Biochemist: What is the target?

Structural biologist: A clostridial protein containing a PadR transcription regulator N-terminal domain; our sequence may cover just one domain.

Biochemist: The binder is a nanobody, and both chains are numbered sequentially.

Target: MMKKGIVTKYKINRLDYLILITLDRLNMTDCYRSMTITEIMSENEYALGVRTNVYKRIKKLIELGYIKKGVIDNHADTFYITEVGKKII

Starting nanobody: QVKLQQSGGGLVQPGGSLRLSCAASESISSSYPMGWYRQAPGNQRELVATITSSGRTHYADSVKGRFTISRDNAKNTVYLQMNNLEPGDTAVYYCNLLDRRYGPGRKSYWGQGTQVTVSS

Where is the site?

Structural biologist: It spans the target's loop around Y32, a helix bearing E39 and E43, and a strand and loop from V71 to H75. All structures and binding effects here come from computation, not experiment.

Biochemist: With the starting nanobody as our reference, what is your verdict on mutating its L to S at position 98 and R to E at 100?

Structural biologist: Unfavourable; predicted binding drops sharply. In the reference, these CDR3 residues respectively rest against target Y32 and form a salt bridge with target E39. The variant has no reliable pose, but serine offers less hydrophobic surface and glutamate could repel E39.

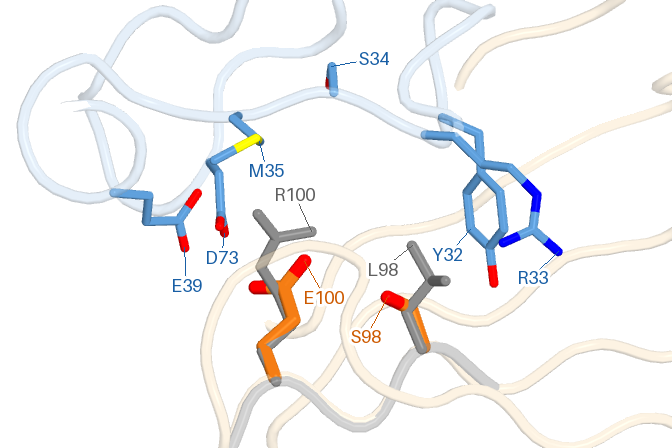
L to S at 98 and R to E at 100, overlaid on the earlier pose near target Y32 and E39, with old side chains gray, new ones orange and target residues blue. Only one of the repeated predictions is pictured each time, with dashes for its possible hydrogen bonds; only those that persist from model to model count as bonds in the text.

Biochemist: How do G to E at position 35 and N to S at 96 affect the bound state?

Structural biologist: It is predicted to be destabilised. Both original residues hydrogen-bond to target Y32, G35 through its backbone. The new pose is uncertain; glutamate might crowd the tyrosine, or serine fall short of it.

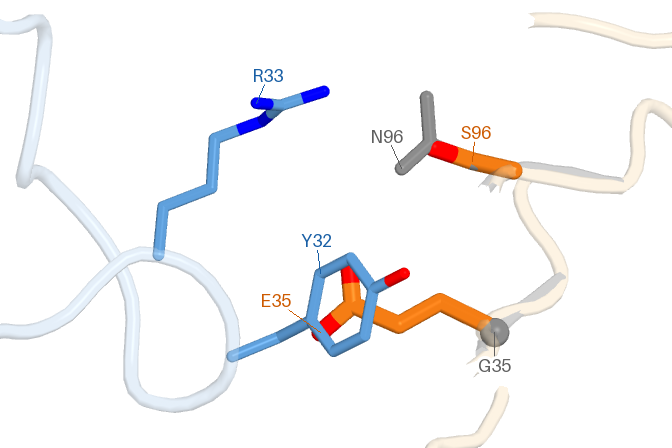
G to E at 35 and N to S at 96, overlaid near target Y32 and R33.

Biochemist: Do H to F at position 58, G to K at 103 and R to I at 106 help, or are they a liability?

Structural biologist: Together, a predicted liability. Isoleucine cannot keep the salt bridge to target E43, but without a dependable pose, no single mutation can be blamed.

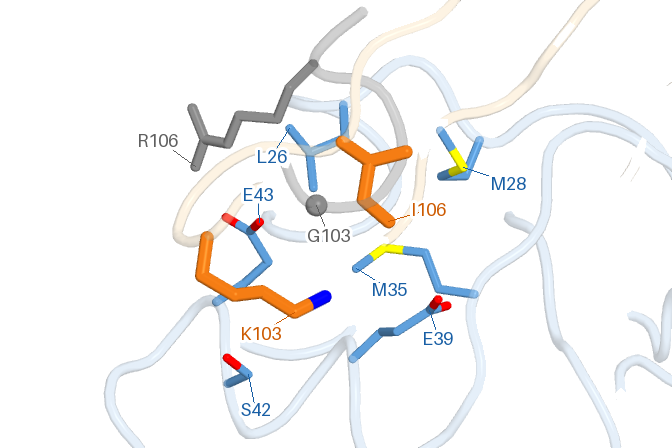
G to K at 103 and R to I at 106, near target E39 and E43.

Biochemist: Evaluate G to A at position 35, S to D at 53 and R to Y at 100.

Structural biologist: This variant probably underperforms the reference. Its placement is unresolved, but tyrosine removes the charge pairing with target E39, and aspartate might repel nearby target D73.

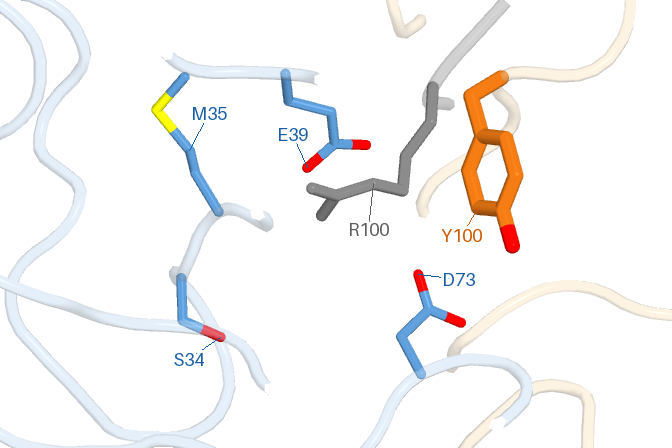
R to Y at 100, overlaid near target S34 and E39.

Biochemist: True or false: M to V at position 34 would outperform the reference.

Structural biologist: True, by prediction, and it becomes the reference. Both residues only graze target Y32, so contacts don't explain the gain. This position usually faces the nanobody's core, so valine may help support CDR1.

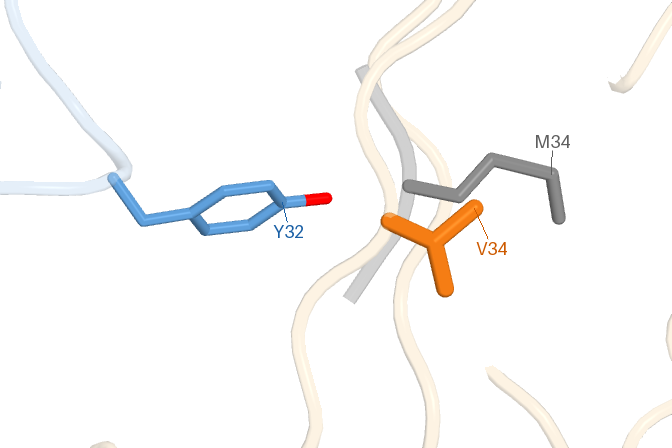
M to V at 34, near target Y32.

Biochemist: Your verdict on G to N at position 35, L to I at 98 and P to T at 104?

Structural biologist: Unfavourable; computed binding falls steeply. The reference's G35 and L98 contact target Y32, while its P104 lies against target M28, M35 and E39. No trustworthy pose emerges; either patch could be disturbed.

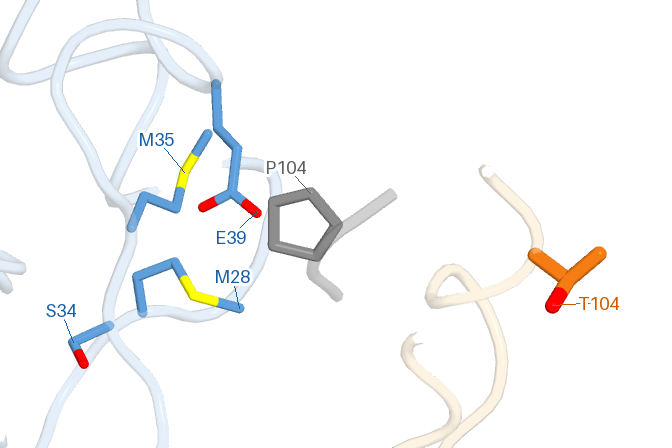
P to T at 104, overlaid near target M28, M35 and E39.

Biochemist: What do L to A at position 98 and S to T at 108 do to the bound state?

Structural biologist: They greatly destabilise it in the model, leaving the pose undetermined. Alanine would cover less of target Y32 than leucine, and threonine might disturb serine's hydrogen bond to target R33.

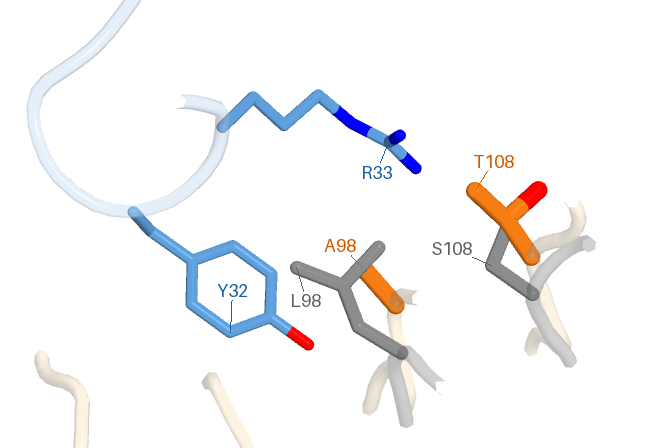
L to A at 98 and S to T at 108, overlaid near target Y32 and R33.

Biochemist: Are S to H at position 54 and N to Y at 96 an improvement or a liability?

Structural biologist: A major predicted liability. The binder's S54 only skims the target, whereas N96 both touches and hydrogen-bonds to target Y32. A bulky ring there might obstruct that tyrosine, though the pose is too uncertain to tell.

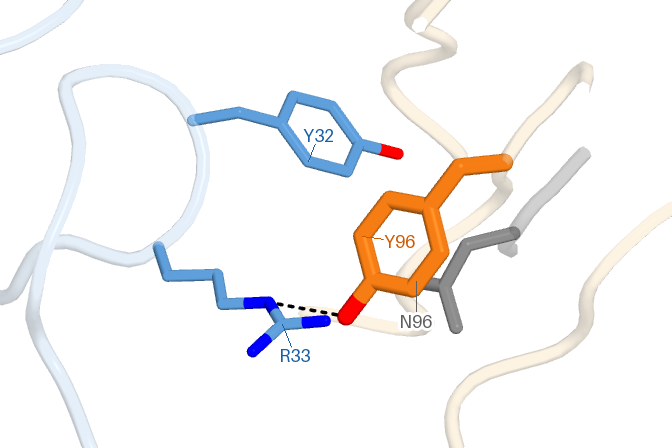
N to Y at 96, near target Y32 and R33.

Biochemist: How do P to L at position 33, G to Y at 35 and S to I at 53 compare with the reference?

Structural biologist: They probably underperform it badly. The backbone at 33 and 35 hydrogen-bonds to target Y32, and larger side chains could prevent that close approach. There is no credible pose to check.

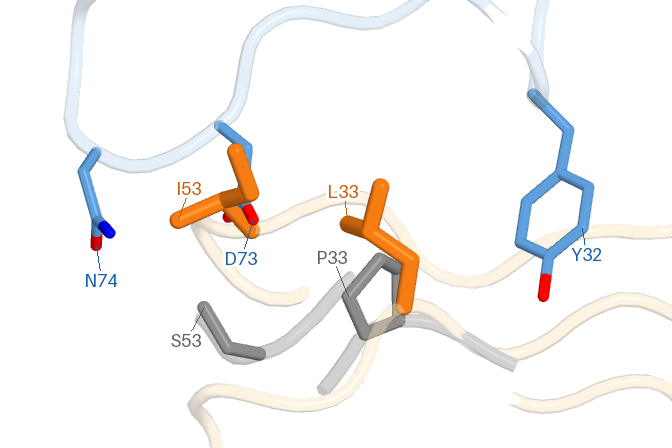
P to L at 33 and S to I at 53, overlaid near target Y32 and D73.

Biochemist: True or false: P to Q at position 33, G to D at 35 and R to H at 56 would beat the reference.

Structural biologist: False; predicted binding is far weaker, with no settled pose. Crowding around target Y32 is again plausible, as is losing arginine's contact with target I72.

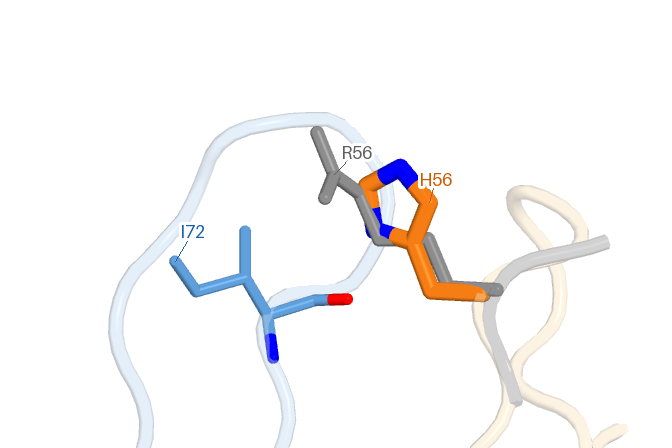
R to H at 56, overlaid near target I72.

Biochemist: What verdict does G to K at position 105 get?

Structural biologist: Unfavourable; expected binding plunges. Glycine only brushes target L26 and M28, and the variant cannot be placed reliably. Lysine may suit those hydrophobic neighbours poorly, or CDR3 may need a backbone shape that glycine permits.

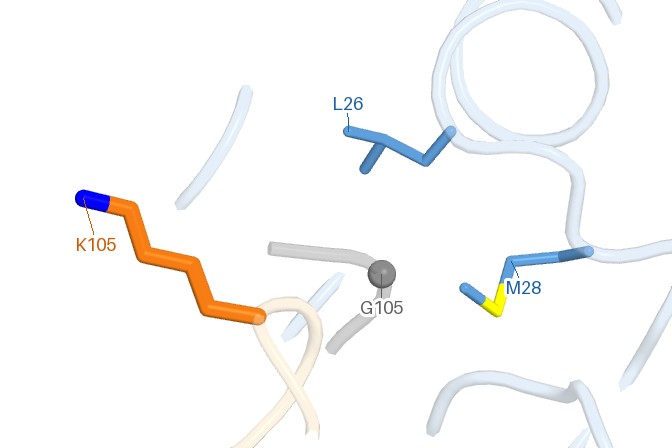
G to K at 105, near target L26 and M28.

Biochemist: How does the bound state respond to S to D at position 54, P to G at 104 and R to P at 106?

Structural biologist: It is predicted to be stabilised, making this the reference. Proline at 106 gives up the salt bridge to target E43 but takes over the packing on target M28, M35 and E39 from position 104. The binder's G105 backbone now hydrogen-bonds to E43. Its D54 hydrogen-bonds to the target's N74 backbone, despite the like charge of target D73 nearby. The mutations share the credit.

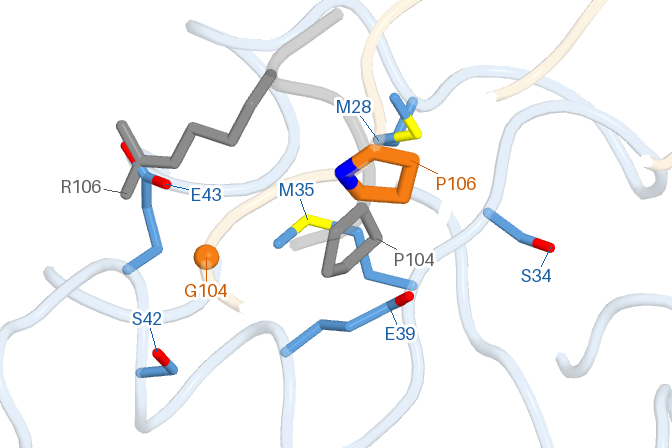
P to G at 104 and R to P at 106, with the old binder overlaid on the new pose, near target M28, M35 and E39.

Biochemist: Do D to N at position 54 and R to Q at 100 help or hurt?

Structural biologist: They hurt severely, by prediction. Asparagine would remove the charge conflict with target D73, but glutamine forfeits arginine's salt bridges to target E39 and D73. That loss may dominate, though no firm pose confirms it.

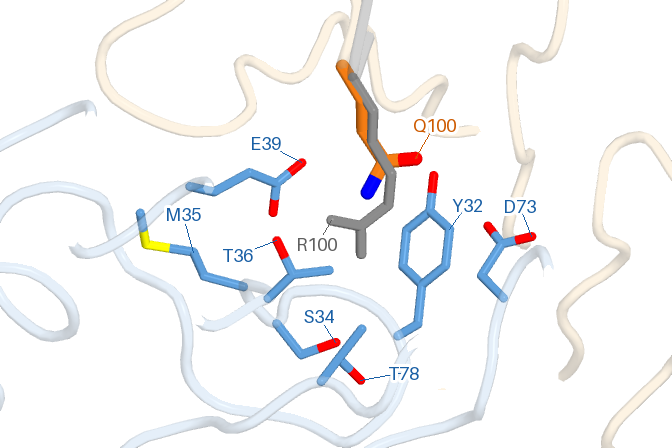
R to Q at 100, overlaid near target E39 and D73.

Biochemist: Evaluate S to H at position 53.

Structural biologist: It probably falls far below the reference. Histidine still hydrogen-bonds to target D73 and adds contact with target N74, but serine's backbone hydrogen bond to D73 disappears, as does binder T52's packing there. The larger ring may push CDR2 out of position.

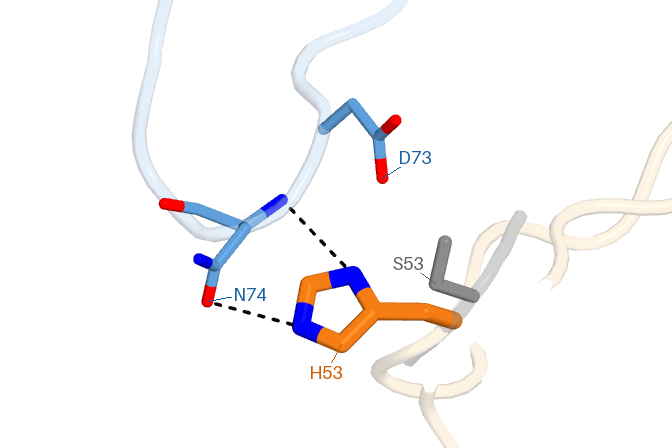
S to H at 53, near target D73 and N74.

Biochemist: True or false: P to A at position 33 with Y to T at 102 would outperform the reference.

Structural biologist: True, in the model, so both carry forward. Alanine keeps proline's packing and backbone hydrogen bond with target Y32, and neither residue at 102 makes steady contact. The contacts leave this gain unexplained.

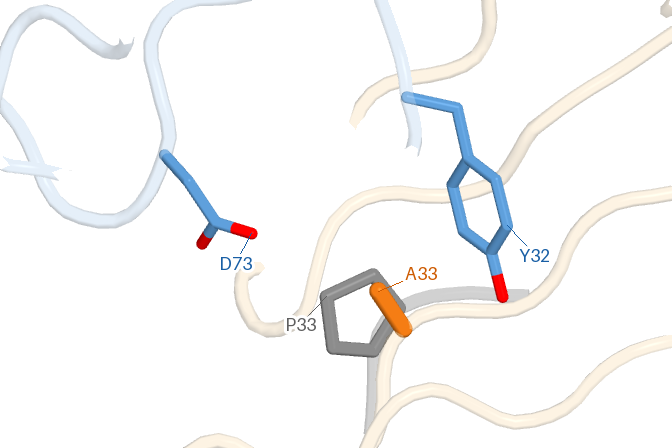
P to A at 33, near target Y32 and D73.

Biochemist: And your verdict on L to I at position 97?

Structural biologist: Neutral; predicted binding is about flat, so leucine stays. Both isomers hardly reach target Y32. Elsewhere, backbone hydrogen bonds to target D73 and S42 appear and packing on target R33 is lost, perhaps cancelling out.

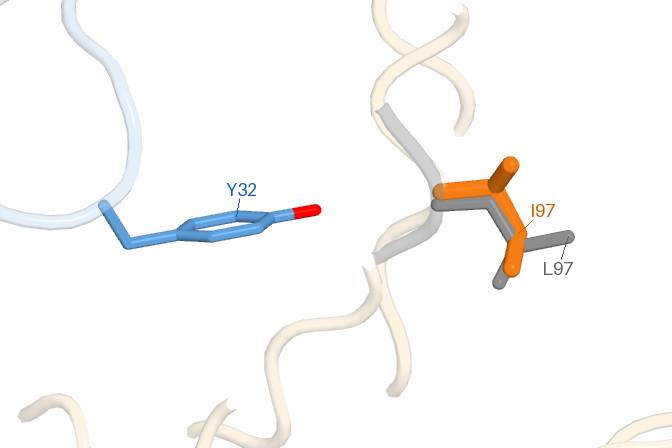
L to I at 97, near target Y32.

Biochemist: How would you characterise the bound state with G to R at position 35, R to Y at 56 and S to N at 108?

Structural biologist: Heavily destabilised in the prediction, with no convincing pose. Positions 56 and 108 make only glancing contacts in the reference, so I suspect arginine crowds target Y32.

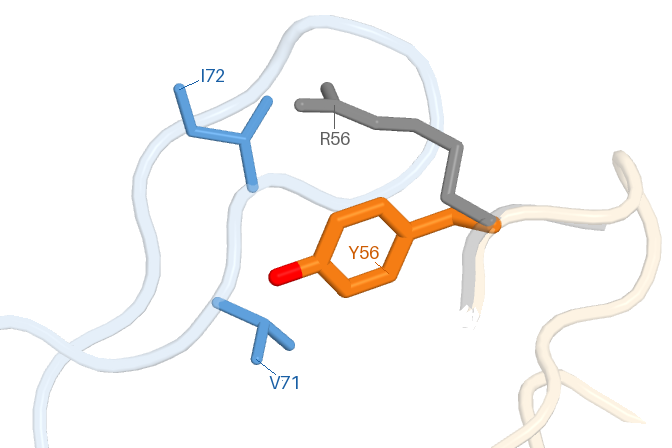
R to Y at 56, overlaid near target V71 and I72.

Biochemist: Does H to Y at position 58 improve binding, or is it a liability?

Structural biologist: Neither; it is predicted to be roughly neutral, and histidine stays. Either ring rests on target V71, which may be all this position needs.

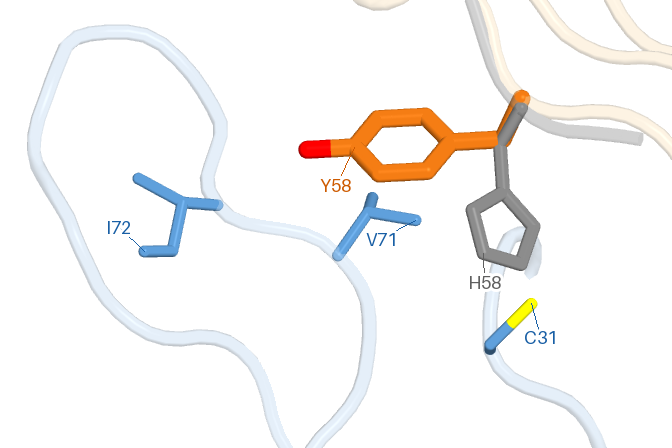
H to Y at 58, near target C31, V71 and I72.

Biochemist: Which design comes out best?

Structural biologist: The one carrying A33, V34, D54, T102, G104 and P106. It has a confidently modelled interface and far better predicted binding than the start.

Final nanobody: QVKLQQSGGGLVQPGGSLRLSCAASESISSSYAVGWYRQAPGNQRELVATITSDGRTHYADSVKGRFTISRDNAKNTVYLQMNNLEPGDTAVYYCNLLDRRTGGGPKSYWGQGTQVTVSS

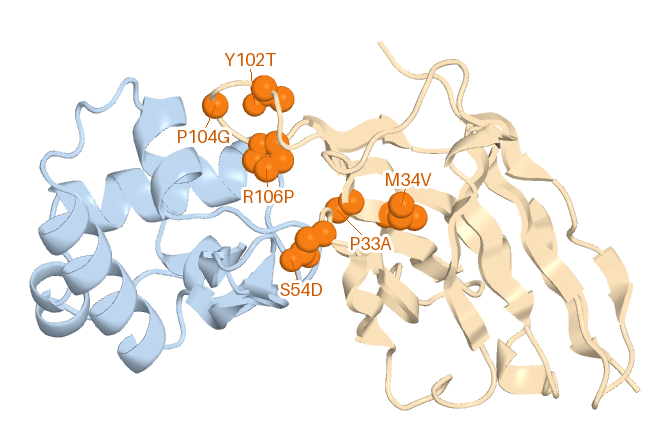
The final complex, with the target pale blue, the binder pale orange and changed side chains as orange spheres.

Biochemist: So what does this target want?

Structural biologist: The predictions favour a snug pocket for target Y32, built from binder A33, G35, Y37, L47, T50, N96 and L98. Keep glycine at 35, polar asparagine at 96 and hydrophobic leucine at 98. Every variant replacing them fares worse, though always with other mutations present.

Around that pocket, they favour arginine at 100 for target E39, proline at 106 against the target's methionines, and a ring at 58 on target V71. Small polar residues at 52 to 54 suit target D73 and N74. Avoid losing the positive charge at 100, and above all histidine at 53 or lysine at 105, each of which alone sharply weakens predicted binding.